The target was a DUF951 domain-containing protein from Bacillota.

Here is its sequence: MLVRYEVGDIVKMKKSHPCGSDRWEITRTGIDFGLKCIGCGRYVLVPRPKFEKAVKEIVEHKAT

And here is the starting nanobody: QLQLVESGGGLVQAGGSMRLSCAASGTIPPFAMGWHRQAPGKQRELVARIGDDFIKYDDSVKGRFTISRDNTKNTVYLQMNSLKVEDTAVYYCAALVSITPEIDDLKQYWGQGTQVTVSS

Folding the sequences together gives this model.
Amino acid sequence: MLVRYEVGDIVKMKKSHPCGSDRWEITRTGIDFGLKCIGCGRYVLVPRPKFEKAVKEIVEHKAT
Amino acid sequence: QLQLVESGGGLVQAGGSMRLSCAASGTIPPFAMGWHRQAPGKQRELVARIGDDFIKYDDSVKGRFTISRDNTKNTVYLQMNSLKVEDTAVYYCAALVSITPEIDDLKQYWGQGTQVTVSS
């Protein structure tokens, strides 16, 4: 089963951001993932393979 | 390097108001600034944080505290209204700086702290 990441999903990362949060909102999907830190609002672009290695789990899906 | 200069603080009666200021100076502007507080015997906790398209408050201060900033001087203000005795703490200005697009490139700078004491 393929894991589907959608814009608006909240993911938990294996490592905490230096601000203390490990939760990120997906703002963009595709070859690069856009991520916004829930704790501090930092936005980053991460290549899909790097993002997929860093994610621990999806903790919240965008409402259907 | 970033330096934070705090002002404000002091003694106030419960129900009163107080305004804290924090000015950042340095070569790299912070992308976010805010306030943490530490009461005696407790851990330092986030009170409020502001940045571009981002404002976050601790639940215990929502509706009573307002964070704002002056973009021209890299200064943030914390307006504290309806103060309670449990708001008594040392308040620390904090600033977040990133230089590179790397996800882990984030440094937090702290002010010296200012005492806020709310008496009943």

Every structure and outcome I describe is a model's prediction, and none has been tested experimentally.

The first round placed R49N in the nanobody's CDR2, counting residues sequentially along each chain. Judged against the incumbent, meaning the best design so far, the variant's predicted hold on the target was looser. The arginine had hydrogen-bonded to the backbone of target G39 and rested against target C40. With asparagine, the nanobody could not be placed reliably, so I can only infer that the shorter side chain fell short of that loop. The starting design stayed.

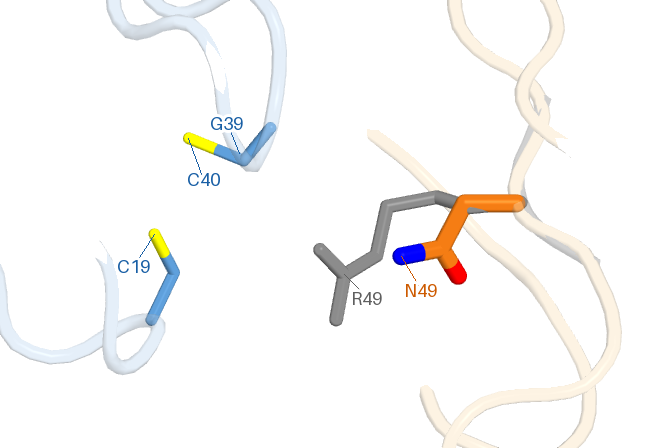
R49N overlaid on the earlier pose, with the old side chain in gray, the new one in orange, and target C19, G39 and C40 in blue. Each close-up shows one of several predicted models, with close polar atoms joined by dashes; some don't hold up in repeat predictions, and the text doesn't count them.

Round two paired F31S in CDR1 with D53M in CDR2. Placed in the incumbent, they seemed unfavorable to predicted binding. Binder F31 had leaned on target C40 and R42, while binder D53 had a backbone hydrogen bond to target K36. The variant's binding position was uncertain. Losing the aromatic ring was a plausible cost, but neither substitution was tried alone.

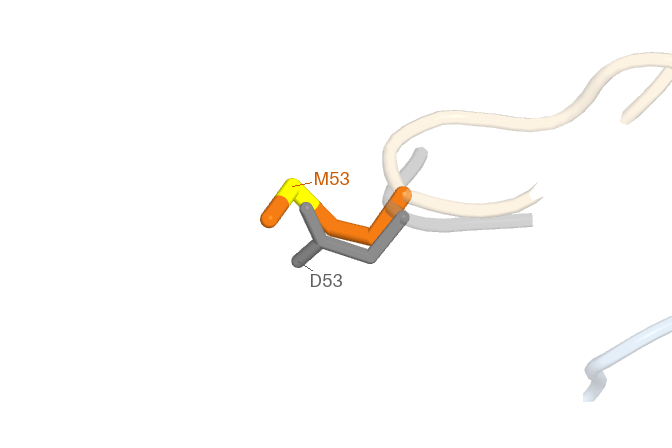
D53M overlaid on the earlier pose, with no target residue near enough to draw.

Round three tried R49K, and here modelled binding suffered. No dependable arrangement emerged to show whether lysine could reach target G39 and C40. Since lysine keeps the positive charge, charge alone was apparently insufficient. Arginine ends in a flat group that can both donate hydrogen bonds and lie against a surface, which may be what suited this loop.

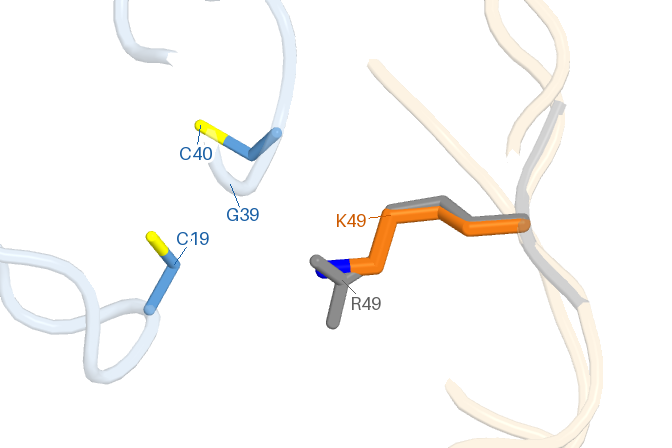
R49K laid onto the earlier pose, beside target C19, G39 and C40.

Round four combined F54Q in CDR2 with D104L in CDR3. Compared with the incumbent, this variant was expected to hold the target more loosely. The ring of binder F54 had covered target G39, C40 and G41, whereas binder D104 had only grazed target P18. Glycines leave backbone exposed for a flat ring to lie on, so I suspect the loss of phenylalanine, but the new complex was too uncertain to apportion blame.

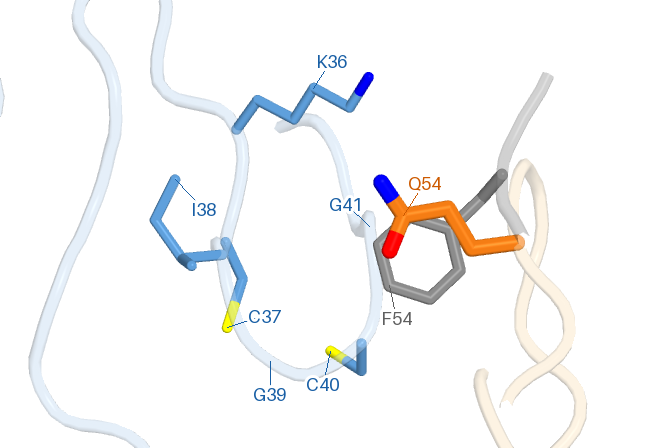
F54Q beside the target stretch from K36 to G41.

Round five brought I103L and L106V, both in CDR3, and together they seemed inconsequential for predicted binding. At binder position 103, leucine kept the contact with target W24, lost target V44, and had a backbone hydrogen bond to target R42 instead of H17. Valine at 106 still met target H17 and P18 but exchanged C19 for R42. Binder D105 also lost its backbone bond to target R42. These similar hydrophobic side chains apparently reshuffled contacts for little net change, and the incumbent remained.

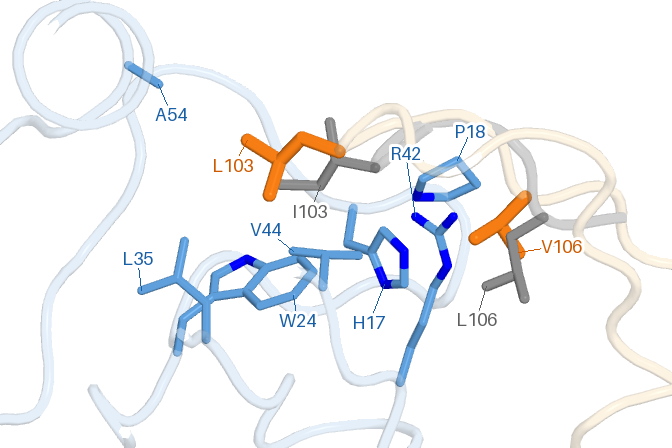
I103L and L106V among target H17, P18, W24, R42 and V44.

With F54Y and K56N in round six, computed binding was essentially unaffected. Tyrosine kept a ring against target C40 and G41 and added hydrogen bonds to the backbone of target I38, G39 and C40. Binder K56 had only brushed target I38 and G39, and asparagine made no lasting contact. A polar group must give up water to bond with a protein, which may explain why the pair brought no benefit. Neither substitution was kept.

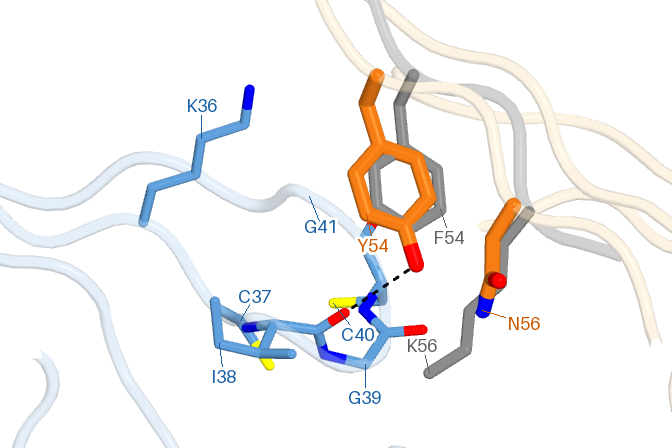
F54Y and K56N alongside target residues K36 through G41.

Round seven made the CDR3 substitution T100G. Set against the incumbent, the variant's predicted hold was firmer. Glycine preserved the backbone hydrogen bond to target R42, and the new contacts appeared farther along the loop: binder I103 reached target V46, and binder L106 reached target R42. Glycine permits backbone angles that threonine resists, so it may have let the loop settle more closely. T100G was carried forward in the new incumbent.

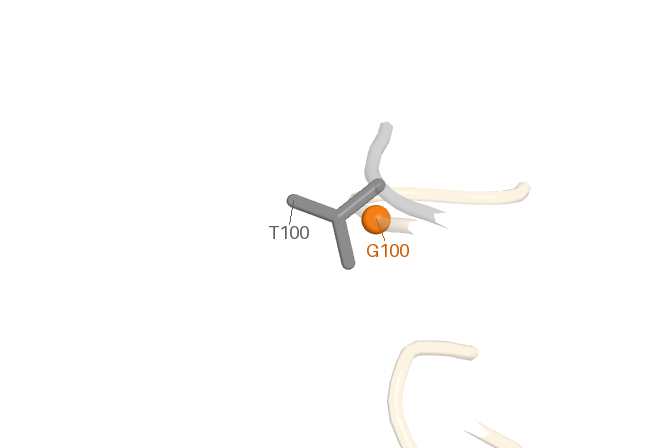
T100G in close-up, with no target residue close enough to be shown.

Round eight added D104Y and L106A, which together appeared highly favorable to modelled binding. In this incumbent, binder D104 had formed a salt bridge with target K15. Tyrosine instead hydrogen-bonded to that residue's backbone and lay along target K15, S16 and H17. Alanine at 106 kept target P18 and R42 while giving up H17 and C19, and binder I103 gained target L35 but lost its backbone bond to target H17. Perhaps a broad ring suited this loop better than a charge, with alanine making room. The credit belonged to the pair, and both joined the incumbent.

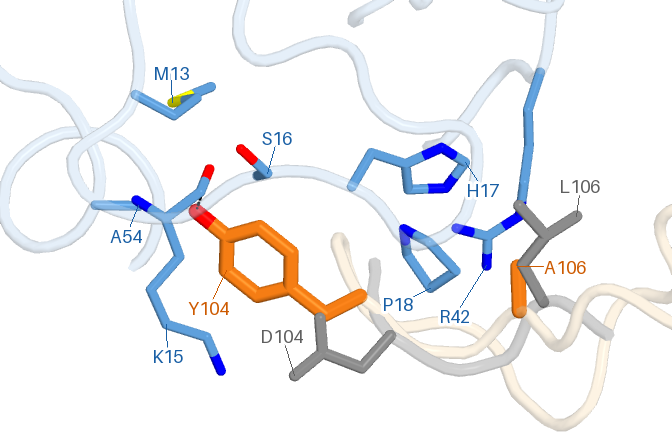
D104Y and L106A with target K15, S16, H17, P18 and R42.

As for F54Q with Q108K in round nine, predicted binding suffered badly. Binder F54 had spread across target I38 through G41. Glutamine bonded to the backbone of target I38, C40 and G41, but its packing shrank to C40. Lysine at binder position 108 stayed at the fringe of target P18 and C19, as glutamine had. Even a new salt bridge from binder D53 to target K36 did not compensate. The missing ring was the likelier cause, though this pairing could not establish it.

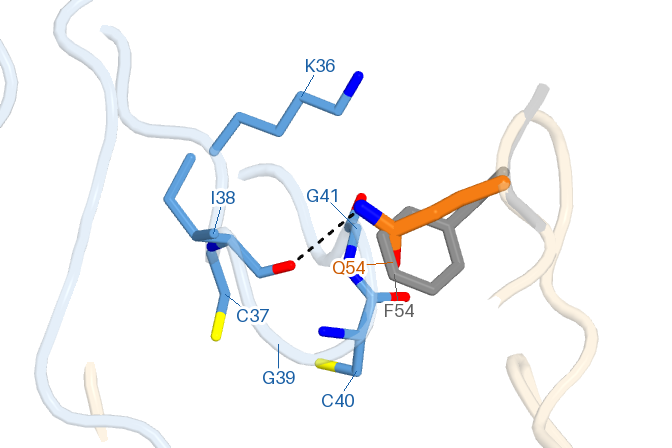
F54Q facing target K36, C37, I38, G39, C40 and G41.

Round ten put P101V and Y104V into CDR3. Next to the incumbent, this variant's computed grip was far looser. Binder position 101 made only glancing contact either way. At 104, valine merely skimmed target K15, S16 and P18, without the tyrosine's packing or hydrogen bond, and binder R49 lost a bond to the backbone of target C19. My reading is that a short, branched side chain could not cover what the ring had, although removing proline may also have altered the loop.

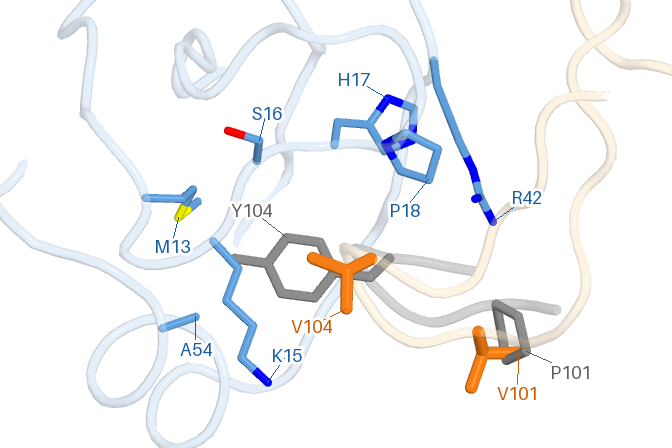
Y104V and P101V, with the target's K15 to P18 loop and R42.

Round eleven tried L96D, which in the incumbent looked strongly unfavorable to predicted binding. This CDR3 leucine had sat against target C19 and C40, and with aspartate no trustworthy placement was found. The leucine had spanned cysteines from separate target loops. Burying a short, charged side chain there would probably be costly, because it would shed water without finding an opposite charge.

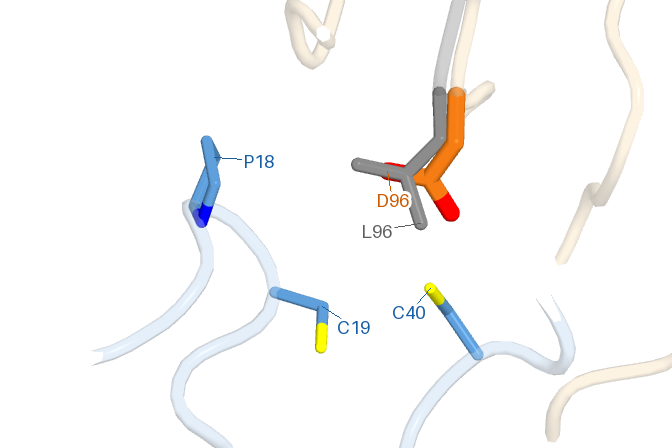
L96D near target P18, C19 and C40.

When it came to E102G and Q108M in round twelve, modelled binding improved. Glycine kept the backbone hydrogen bond to target R42 but surrendered the glutamate's packing and salt bridge with target K50. Methionine settled against target C19, which glutamine had hardly reached. Meanwhile, binder Y104 lost its bond to the target K15 backbone and its contact with target H17. Loop freedom, hydrophobic contact with the cysteine, or both may have outweighed those losses. Both substitutions went forward.

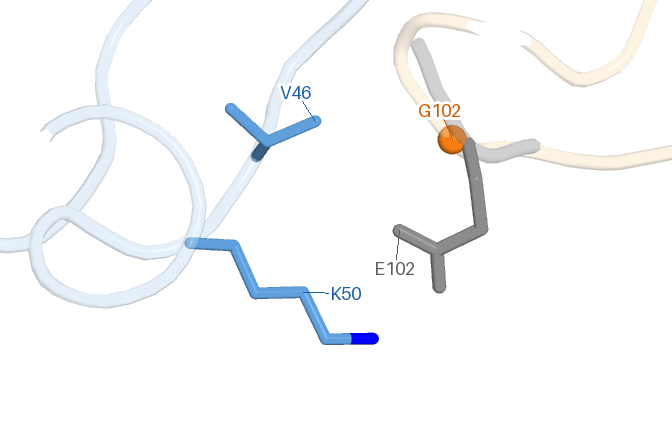
E102G with target V46 and K50.

Round thirteen combined F54Y with G102F. Judged against the new incumbent, the variant's expected hold was looser. Tyrosine again bonded to the backbone of target I38, G39 and C40. Phenylalanine at 102 touched target K50 while keeping the backbone bond to target R42, and binder Y104 recovered its bond to target K15. These added contacts did not explain the decline. Since F54Y had earlier been part of a neutral pair, I lean toward the loss of glycine.

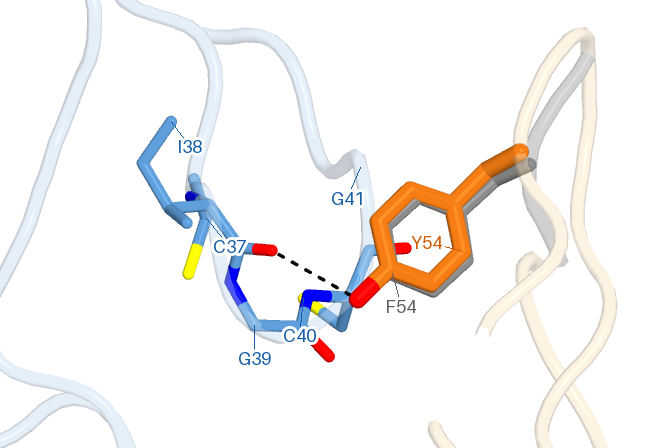
F54Y next to target residues C37 through G41.

Round fourteen introduced F54V and Y104G, and the pair seemed to work against computed binding. Valine retained target C40 but no longer covered G39 and G41. Glycine gave up the tyrosine's contact with target K15 and S16, leaving only faint touches nearby. Binder K56 did gain contact with target G39, evidently too little to compensate. Both rings went at once, so their separate costs were unknown.

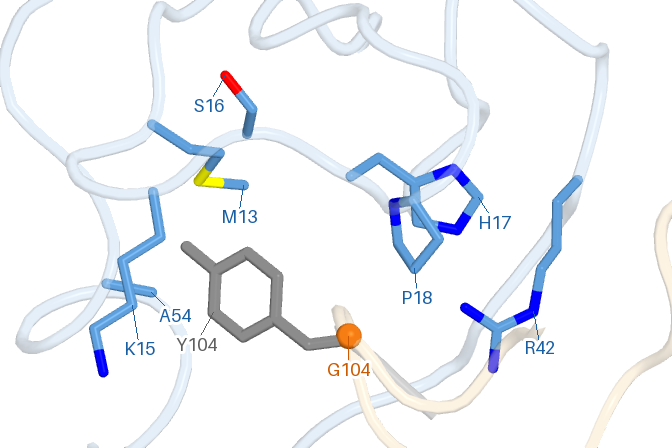
Y104G near target K15, S16, H17, P18 and R42.

With G102H alone in round fifteen, predicted binding suffered. Histidine kept the backbone bond to target R42 and leaned on target K50, and binder Y104 again regained its bond to target K15. The contacts offered no explanation, but this time the position was isolated. Glutamate, phenylalanine and histidine had all reached target K50, and each of those designs trailed the one with glycine. That suggested backbone freedom mattered more here than a side-chain contact.

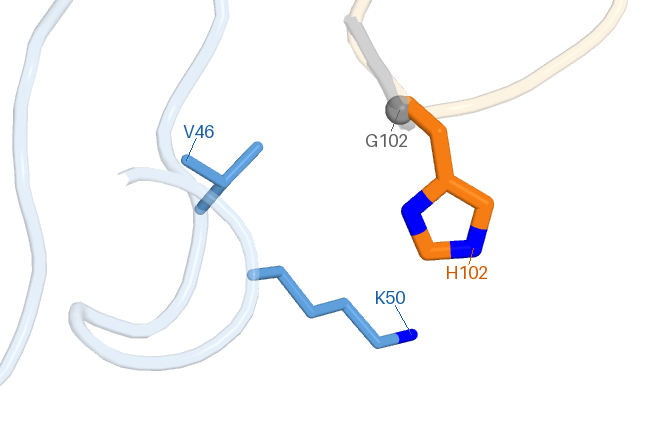
G102H beside target V46 and K50.

Round sixteen tried R49W. Relative to the incumbent, the variant's modelled hold was weaker. Tryptophan still rested on target C40, but the arginine's hydrogen bonds to the backbone of target C19 and G39 disappeared, and binder F31 lost touch with target C40. Bulk, it seemed, could no more replace arginine's reach and bonding geometry than lysine's charge or asparagine's amide had.

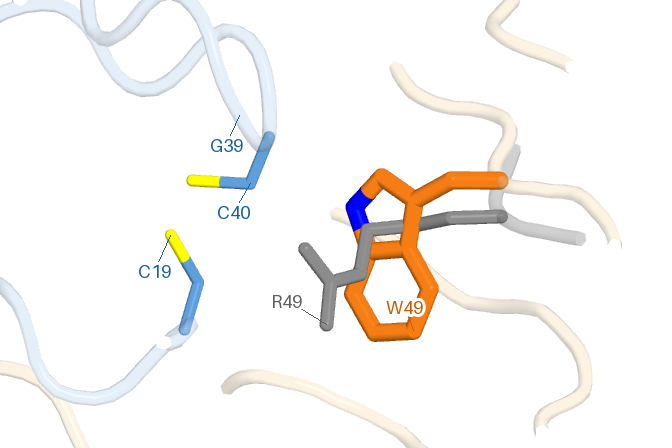
R49W with target C19, G39 and C40.

Round seventeen joined A32V in CDR1 to F54V. In the incumbent, they appeared unfavorable to predicted binding. Valine at 32 pressed against target C40, which alanine had scarcely met, and binder Y104 regained its bond to target K15. Valine at 54, however, once more left target G39 and G41 uncovered. Extra contact at the cysteine probably could not make up for the ring, although A32V may have carried its own cost.

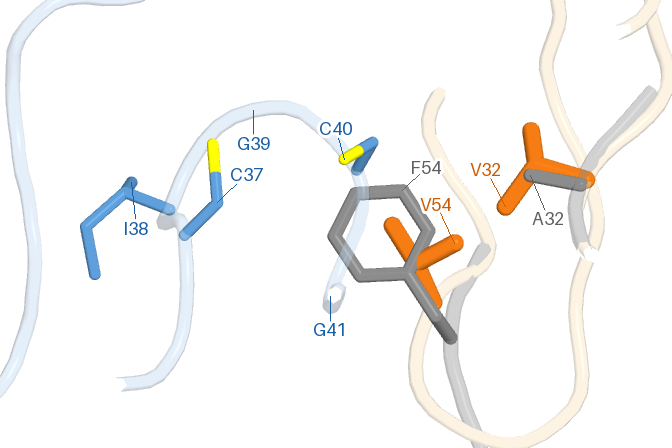
F54V and A32V around target residues C37 through G41.

The best design overall was therefore the incumbent from round twelve, carrying T100G, E102G, D104Y, L106A and Q108M. It was predicted to bind far better than the start, and its interface was modelled with confidence.

Here is that design's sequence: QLQLVESGGGLVQAGGSMRLSCAASGTIPPFAMGWHRQAPGKQRELVARIGDDFIKYDDSVKGRFTISRDNTKNTVYLQMNSLKVEDTAVYYCAALVSIGPGIYDAKMYWGQGTQVTVSS

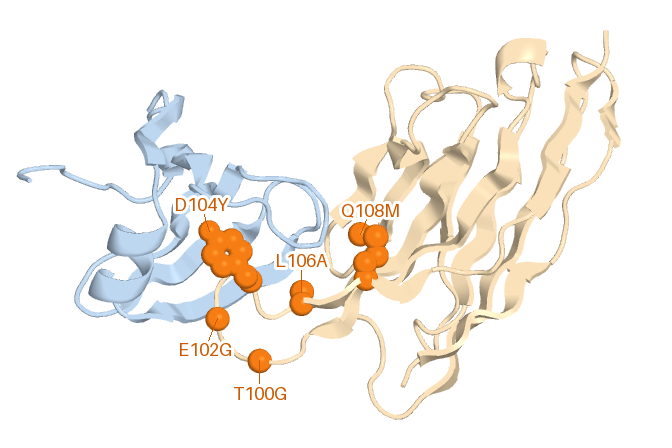
The whole final complex, with the target in pale blue, the binder in pale orange, and side chains that differ from the start as orange spheres.

So what did this target want from a binder? Around target C19 and the loop containing C40, the predictions favored mostly hydrophobic cover. That meant binder F31 against target C40 and R42, an aromatic ring at binder 54 over target G39 to G41, and leucine at binder 96 across both cysteines, with binder M108 perhaps helping at target C19. At binder 49, they favored arginine, donating hydrogen bonds to the target backbone.

Along CDR3, they favored glycines at 100 and 102, in a loop that made backbone hydrogen bonds to target R42 from positions 100, 102, 103 and 105. That loop set an aliphatic residue at 103 against target W24, L35 and V46, and paired a tyrosine at 104, lying on target K15 and S16, with a small alanine at 106.

On the binder, the predictions argued against replacing R49, putting an acid at 96, adding bulk at 102, or shrinking the rings at 31, 54 and 104, though the evidence on those rings came from paired substitutions. They also gave little reason to chase salt bridges or extra hydrogen bonds for their own sake, since designs predicted to bind better sometimes gave them up.